The starting design is a 117-residue nanobody directed at a DUF1540 domain-containing protein from Lachnospiraceae. It sits against the target using framework residues as well as all three CDR loops. Every structure and outcome described here comes from computation, and none has been measured in the lab.

Target sequence: MATLSCDAKNCMHNDAPYCCISHICVGGTKAMTEAETCCDNFKEKGSMAMNSACGQSRPNPMVDIECKACHCVYNENYHCRAEAVNICGPSASVCDETRCATFQAK

Starting nanobody: QVQLQESGGGLVQPGGSLRLSCAASGSTSGILAMGWYRQAPGKQREPVAISLRDGITAYAEPVKGRFTISRDNAQNKVYLQMNSLKPEDTAVYYCWLQTERNLGLSWGQGTQVTVSS

Modelled complex:
Amino acid sequence: MATLSCDAKNCMHNDAPYCCISHICVGGTKAMTEAETCCDNFKEKGSMAMNSACGQSRPNPMVDIECKACHCVYNENYHCRAEAVNICGPSASVCDETRCATFQAK
Amino acid sequence: QVQLQESGGGLVQPGGSLRLSCAASGSTSGILAMGWYRQAPGKQREPVAISLRDGITAYAEPVKGRFTISRDNAQNKVYLQMNSLKPEDTAVYYCWLQTERNLGLSWGQGTQVTVSS
């Protein structure tokens, strides 16, 4: 588990700066830079009238983070061992426009 | 810049209690969360308890039911009441906070808690 903060305000799970889901996956199996990573759980607001995940859920900064970016120094067996993780994507409308700002290549 | 000062650590017997305190000073406007991490010998630092500005709390599974986090928002202090302490709770306990202006974690210097007979 790690502290998660996220500025992807257009995500249906975002209650700035915290996430309303308690488990996320960072994508980017071939990533060598943070720009090549993404939050697989990103879902754009507004195209569905159903934003109930955050409407009835409380935000929690203590999140379980699975990670496919195996070249990251914090990745151990597809889990993130960083103490804190920051996801960036303030203008994101798709998951590929988000990134893990904590990523560091081995 | 925020400064964090922990206190209340020490040596305690198994089954005992301690209350940790942390005071935040400096640029403390817009605090979103305060909480505690711990680092046991030979282990990575791990989250223990978190208190959000709106009163929501969360605890790591090993401490649920034994530890209670509370805040004094007027004084910018956070407390960790630790009951039913076990040897595996032995660690350096770090206070931390997160603000609206800086989403990175600000850390205290830590306070040692030792649970030993």

Residues are numbered sequentially along each chain, not by an antibody scheme. In the framework, Tyr37 hydrogen-bonds to target Thr3 and the backbone of target Glu83, while Arg45 forms a salt bridge with that glutamate. Framework Gln44 meets target Arg81, and Pro47 lies against target Met1 and Met62. In CDR2, Ile50, Leu52 and Ile56 cover target Tyr18 and the loop running from Arg58 toward Met62. Leu32 of CDR1 and Leu103 of CDR3 both rest on target Pro17. Also in CDR3, Gln98 hydrogen-bonds to target Tyr18 and Leu105 leans on target Ala84. Each mutant is built from the working design, the best so far, and compared with it.

Pairing Ala33Asp in CDR1 with Leu52Met in CDR2 is a predicted loss for binding. Ala33 only grazes target Tyr18, while Leu52 lies against both Tyr18 and Pro61. The mutant has no reliable placement on the target. A charge beside the aromatic ring or a longer, floppier side chain at 52 could be responsible, and the two cannot be separated.

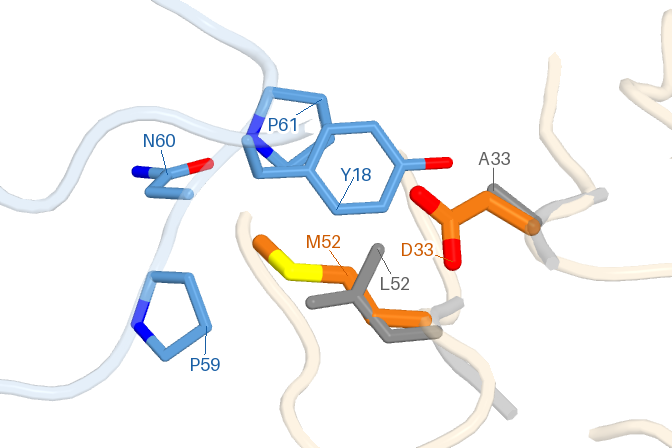
Leu52Met and Ala33Asp, overlaid on the earlier design's pose near target Tyr18, Pro59, Asn60 and Pro61, with old side chains gray, new ones orange and target residues blue. Throughout, dashed lines are the polar contacts of just the one model drawn; only those that persist from model to model count as bonds in the text.

In silico, the CDR2 swaps Leu52Val and Thr57Trp together should lower affinity for the target. Valine has less reach toward target Tyr18 and Pro61 than leucine, and tryptophan adds a large ring where threonine only brushes target Arg58. Either might disturb the fit, but the binding mode is too uncertain to tell.

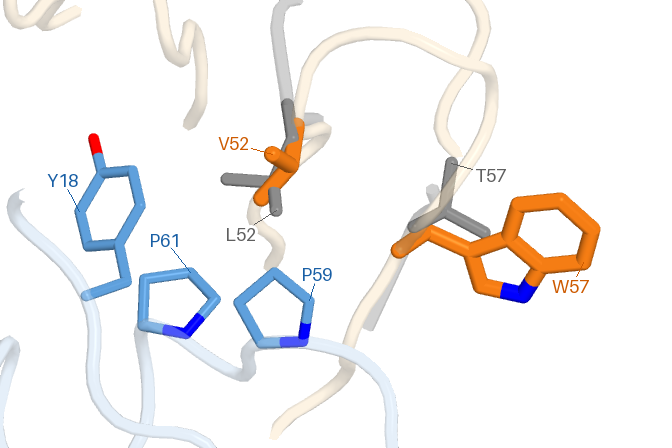
Leu52Val and Thr57Trp, with target Tyr18, Pro59 and Pro61.

Ile56Tyr leaves the nanobody's modelled hold on the target looser than the working design's. The isoleucine, in CDR2, nestles against target Arg58 and Pro59, and with tyrosine there no dependable complex emerges. Since this is a single swap, it suggests that the spot suits a compact, branched side chain better than a flat ring.

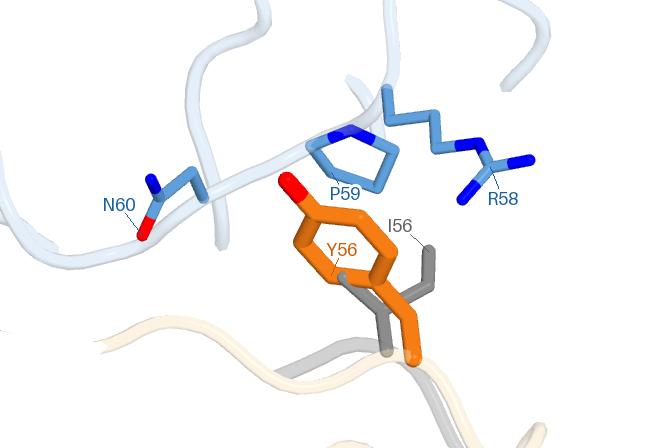
Ile56Tyr beside target Arg58, Pro59 and Asn60.

Introducing Ala33Ile and Ile56Trp is expected to lower binding. Both add bulk, one near target Tyr18 and the other against target Arg58 and Pro59, and the mutant's position on the target is unresolved. The result agrees with that for tyrosine at 56, although the swap at 33 may contribute too.

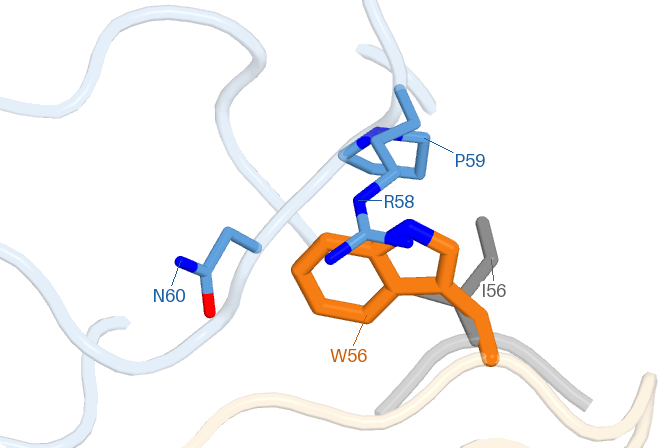
Ile56Trp, overlaid on the earlier design's pose, with target Arg58, Pro59 and Asn60.

What the Ala33Gln mutant does to predicted binding is reduce it. Alanine makes only slight contact with target Tyr18, yet replacing it is enough to make the docking unreliable. A plausible reading is that there is little room here, so a residue can matter by staying small.

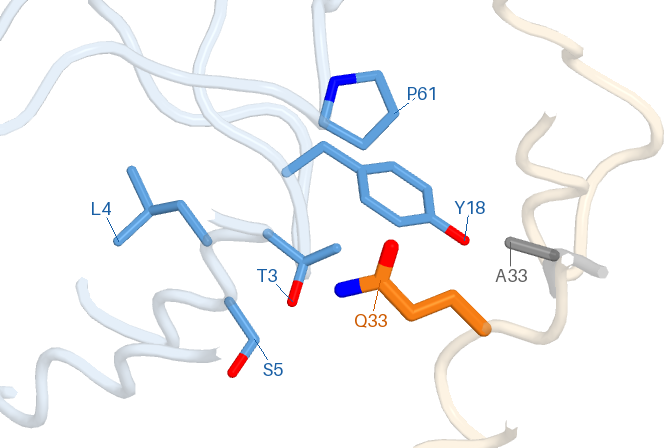
Ala33Gln among target Thr3, Leu4, Ser5, Tyr18 and Pro61.

The nanobody is altered by Ala33Asp and Ala58Trp, and its computed grip loosens. Ala58, in CDR2, just reaches target Asn60 and Met62. Tryptophan would need far more space there, and the aspartate again puts a charge near target Tyr18. With no trustworthy model of the complex, neither swap can be singled out.

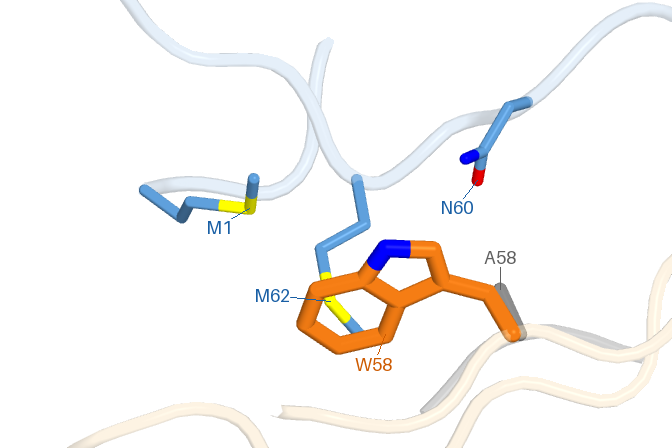
Ala58Trp, overlaid on the earlier design's pose, near target Met1, Asn60 and Met62.

Pairing Ala58Ser with Trp96Phe is a large predicted gain for binding. Where alanine hardly engages the target, Ser58 hydrogen-bonds to target Asn60 and fits against Met62. A hydroxyl supplies a polar partner with very little added volume. In CDR3, Phe96 skims target Thr3 just as the tryptophan does. The new hydrogen bond is the visible difference, but the smaller ring could help indirectly, so the credit belongs to the pair. This mutant becomes the working design.

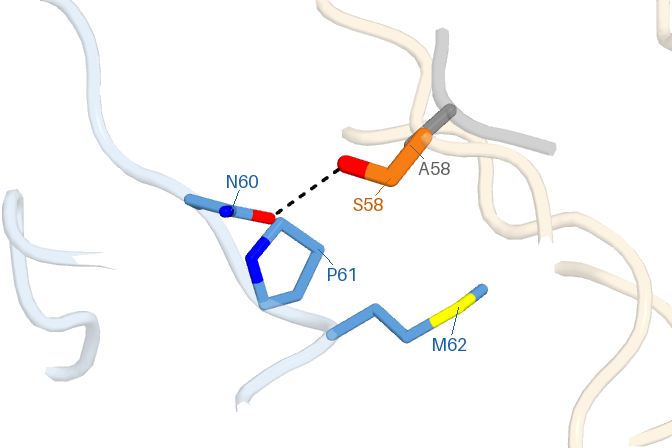
Ala58Ser with target Asn60, Pro61 and Met62.

In silico, Ile56Tyr on this new background should lower affinity sharply. Isoleucine rests on target Pro59, whereas tyrosine lies along target Arg58 instead. The nanobody's Asp54 gains a salt bridge to that arginine, but its Leu32 loses contact with target Tyr18 and its Ser58 with target Met62. The ring seems to shift the surrounding fit at a cost that the salt bridge does not repay.

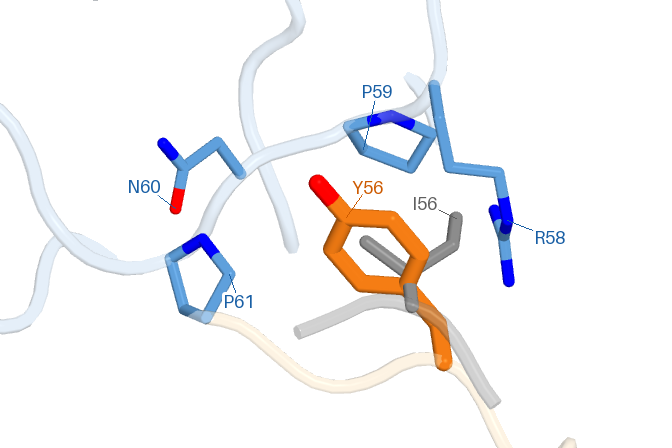
Ile56Tyr with target Arg58, Pro59, Asn60 and Pro61.

Together, the CDR3 swaps Phe96Tyr and Leu103Phe leave the modelled hold much looser. The first adds a hydroxyl to a ring at the edge of target Thr3. The second puts a rigid aromatic group where leucine fits against target Ser5 and Pro17. The mutant finds no convincing orientation, so the contacts cannot show which swap does the damage.

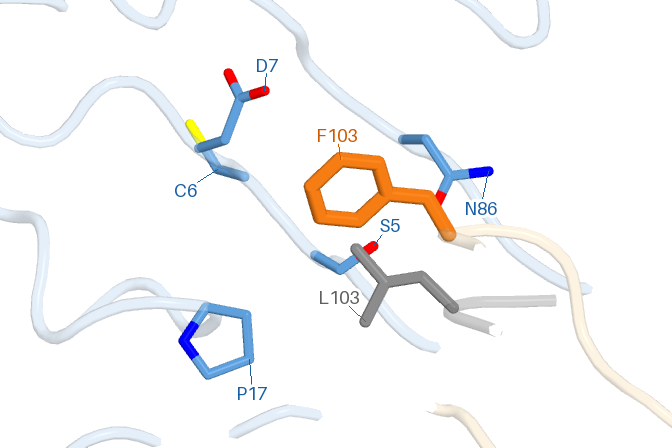
Leu103Phe near target Ser5, Cys6, Asp7, Pro17 and Asn86.

Introducing Ser58Lys is expected to lower binding greatly. It removes the hydroxyl that bonds to target Asn60 and places a long, charged chain beside target Met62. No credible arrangement of the two proteins results. The site probably needs a short side chain, which would also fit the earlier outcome with tryptophan.

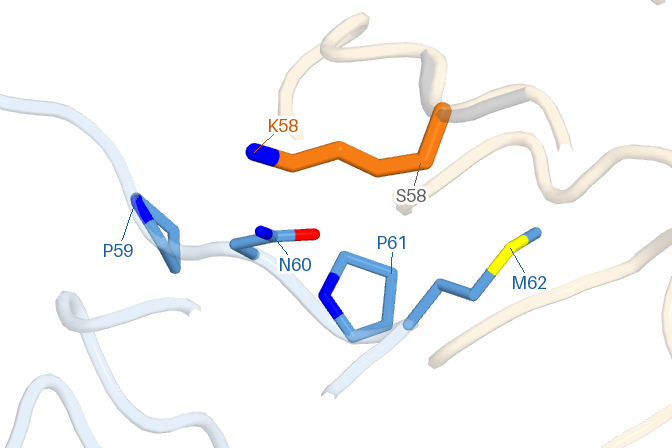
Ser58Lys, overlaid on the earlier design's pose, with target Pro59, Asn60, Pro61 and Met62.

What the Leu103Arg mutant does to predicted binding is improve it. Leucine touches target Ser5 and Pro17. Arginine keeps the Pro17 contact, lies against target Asn86 and forms a salt bridge with target Asp7, although the nanobody's Gln98 no longer presses against target Tyr18. Arginine seems to suit this patch because its stem can pack while its charged tip reaches an acid that leucine cannot use. The swap joins the working design.

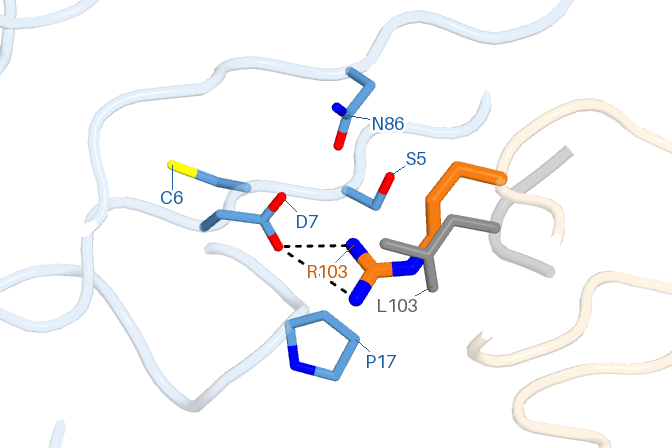
Leu103Arg with target Ser5, Cys6, Asp7, Pro17 and Asn86.

The nanobody is altered by Arg103Lys, which loosens its computed grip. Lysine still touches target Asn86 but loses both the salt bridge to Asp7 and the contact with Pro17. Positive charge alone appears insufficient, and arginine's longer reach and broad guanidinium group probably matter. Arg103 stays.

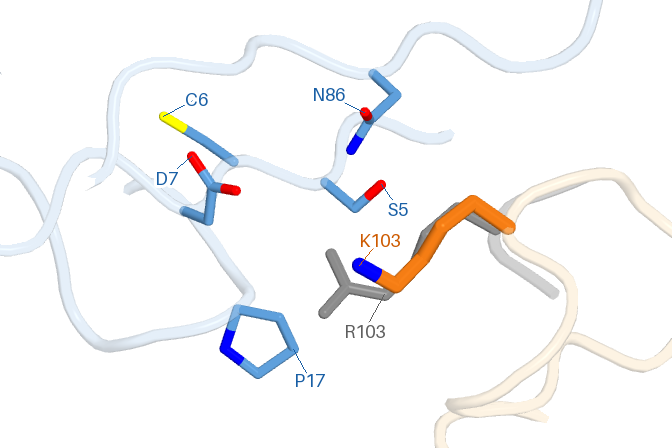
Arg103Lys with target Ser5, Cys6, Asp7, Pro17 and Asn86.

Leu52Ile is a predicted gain for binding. Isoleucine retains leucine's contacts with target Tyr18 and Pro61 and adds Pro59. Next door, the nanobody's Arg53 forms a salt bridge with target Asp15, while its Leu32 comes away from target Tyr18 and its Arg103 from target Pro17. The two side chains are the same size, so moving the branch point likely fits this cluster of rings better and settles CDR2 slightly differently. Ile52 is carried forward.

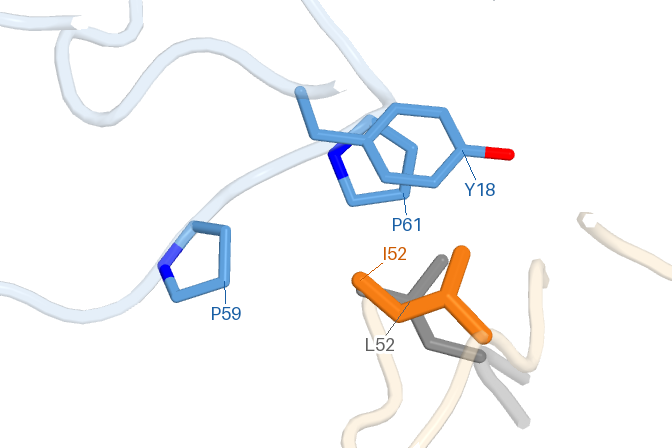
Leu52Ile among target Tyr18, Pro59 and Pro61.

In silico, Gly104Met should not appreciably alter affinity. This CDR3 position makes only a glancing contact with target Ala84, whether it holds glycine or methionine. The added side chain apparently finds nothing useful to lie against and obstructs nothing. The working design keeps glycine.

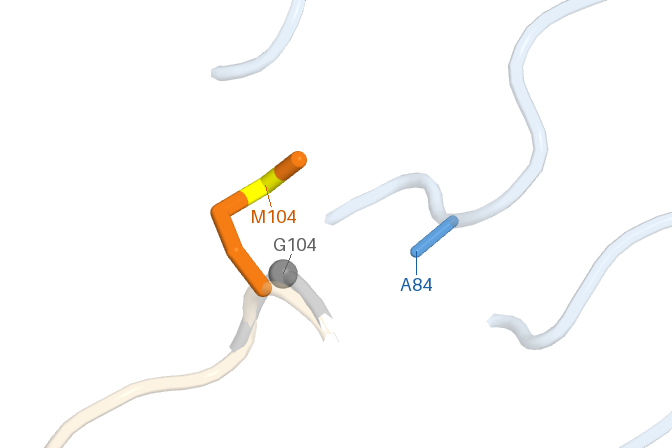
Gly104Met near target Ala84.

Ile50Asp leaves the modelled hold far looser than the working design's. Ile50 covers target Pro61 and Met62, both nonpolar, and with aspartate the nanobody has no well-defined position on the target. The likely cause is the loss of hydrophobic contact, together with the cost of taking a carboxylate out of water without giving it a partner.

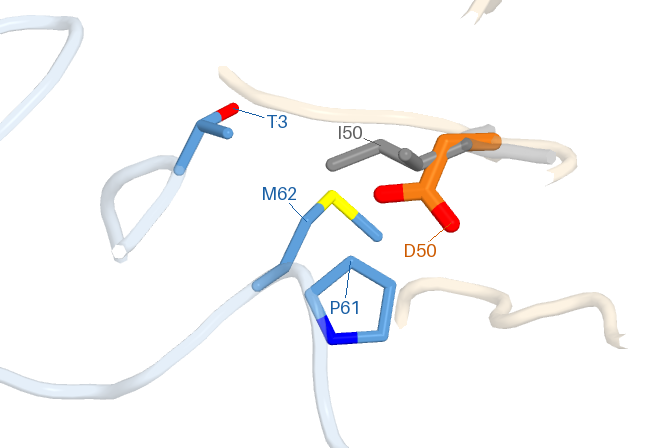
Ile50Asp with target Thr3, Pro61 and Met62.

Introducing Ile56Arg is expected to lower binding. Arginine preserves the contact with target Pro59 and forms a salt bridge with target Asp15, but the nanobody's Arg53 loses its own bridge to that aspartate. The two arginines appear to compete for one acid, so the mutant gives up a compact hydrophobic side chain with no net gain in charge pairing.

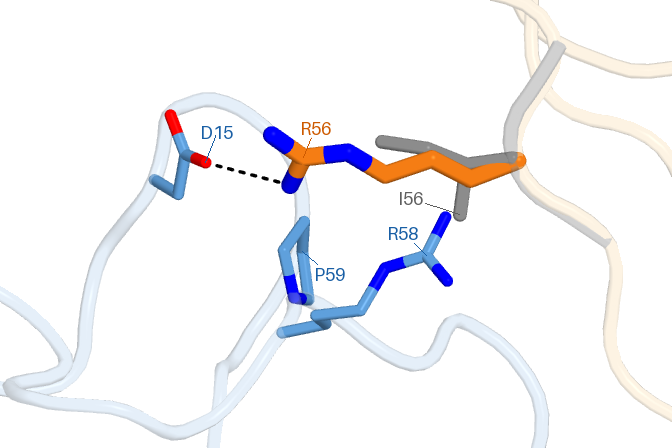
Ile56Arg with target Asp15, Arg58 and Pro59.

What Ser58Ala and Arg103Phe jointly do to predicted binding is reduce it. Alanine keeps serine's contacts with target Pro61 and Met62 but cannot hydrogen-bond to Asn60. Phenylalanine lies against target Ser5, Pro17 and Asn86, but lacks the salt bridge to Asp7 and the hydrogen bond to Asn86 that arginine makes in the working design. Nonpolar contact seems not to make up for the lost polar bonds, though each swap's share is unknown.

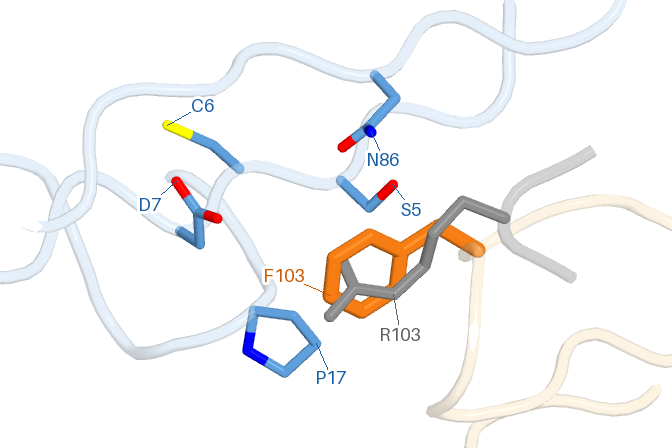
Arg103Phe with target Ser5, Cys6, Asp7, Pro17 and Asn86.

The nanobody is altered by Arg101Ser, and its computed grip stays about as it was. Neither residue at this CDR3 position makes lasting contact with the target, which probably explains why removing a charge matters so little. The working design retains Arg101.

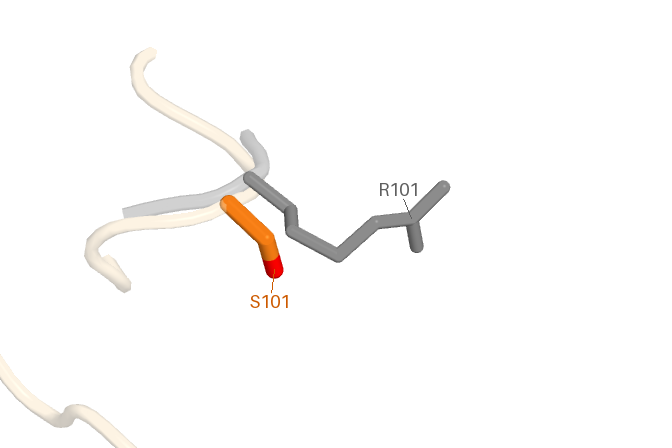
Arg101Ser, with no target residue close enough to be drawn.

The best design overall carries Leu52Ile, Ala58Ser, Trp96Phe and Leu103Arg. Its interface is modelled with confidence, and it is predicted to bind far better than the starting nanobody.

Final nanobody: QVQLQESGGGLVQPGGSLRLSCAASGSTSGILAMGWYRQAPGKQREPVAISIRDGITSYAEPVKGRFTISRDNAQNKVYLQMNSLKPEDTAVYYCFLQTERNRGLSWGQGTQVTVSS

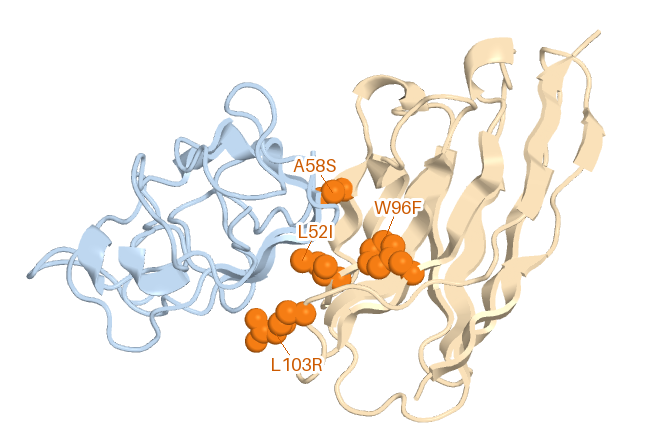
The whole final complex, with the target pale blue, the nanobody pale orange and side chains that differ from the start as orange spheres.

Against this target, the predictions favor compact hydrophobic side chains over the patch formed by target Tyr18, Pro59, Pro61 and Met62. Isoleucine at nanobody positions 50, 52 and 56 provides that cover. They disfavor an acid at 50 and an aromatic ring or arginine at 56. They also favor small residues nearby: alanine at 33, and at 58 a serine that can hydrogen-bond to target Asn60, rather than anything long or bulky. Phe96 belongs to the favored combination, though its own contribution is never isolated.

Around that patch, the predictions favor one well-placed arginine for each of two target aspartates, with Arg53 meeting Asp15 and Arg103 meeting Asp7 and Asn86. Lysine is a weaker predicted substitute at 103, and a second arginine at Asp15 seems only to displace the first. The single swaps at nanobody positions 101 and 104 make little difference.

The rest of the modelled interface is never varied, so its needs are untested. Nanobody Tyr37, Arg45 and Trp107 gather around target Glu83, Tyr37 and Leu105 meet target Thr3, and Pro47 covers target Met1 and Met62. Nanobody Leu32 rests on target Pro17, and Gln98 hydrogen-bonds to target Tyr18. These contacts are best preserved, since in the predictions a new interaction can fail to pay when it disturbs the fit around it.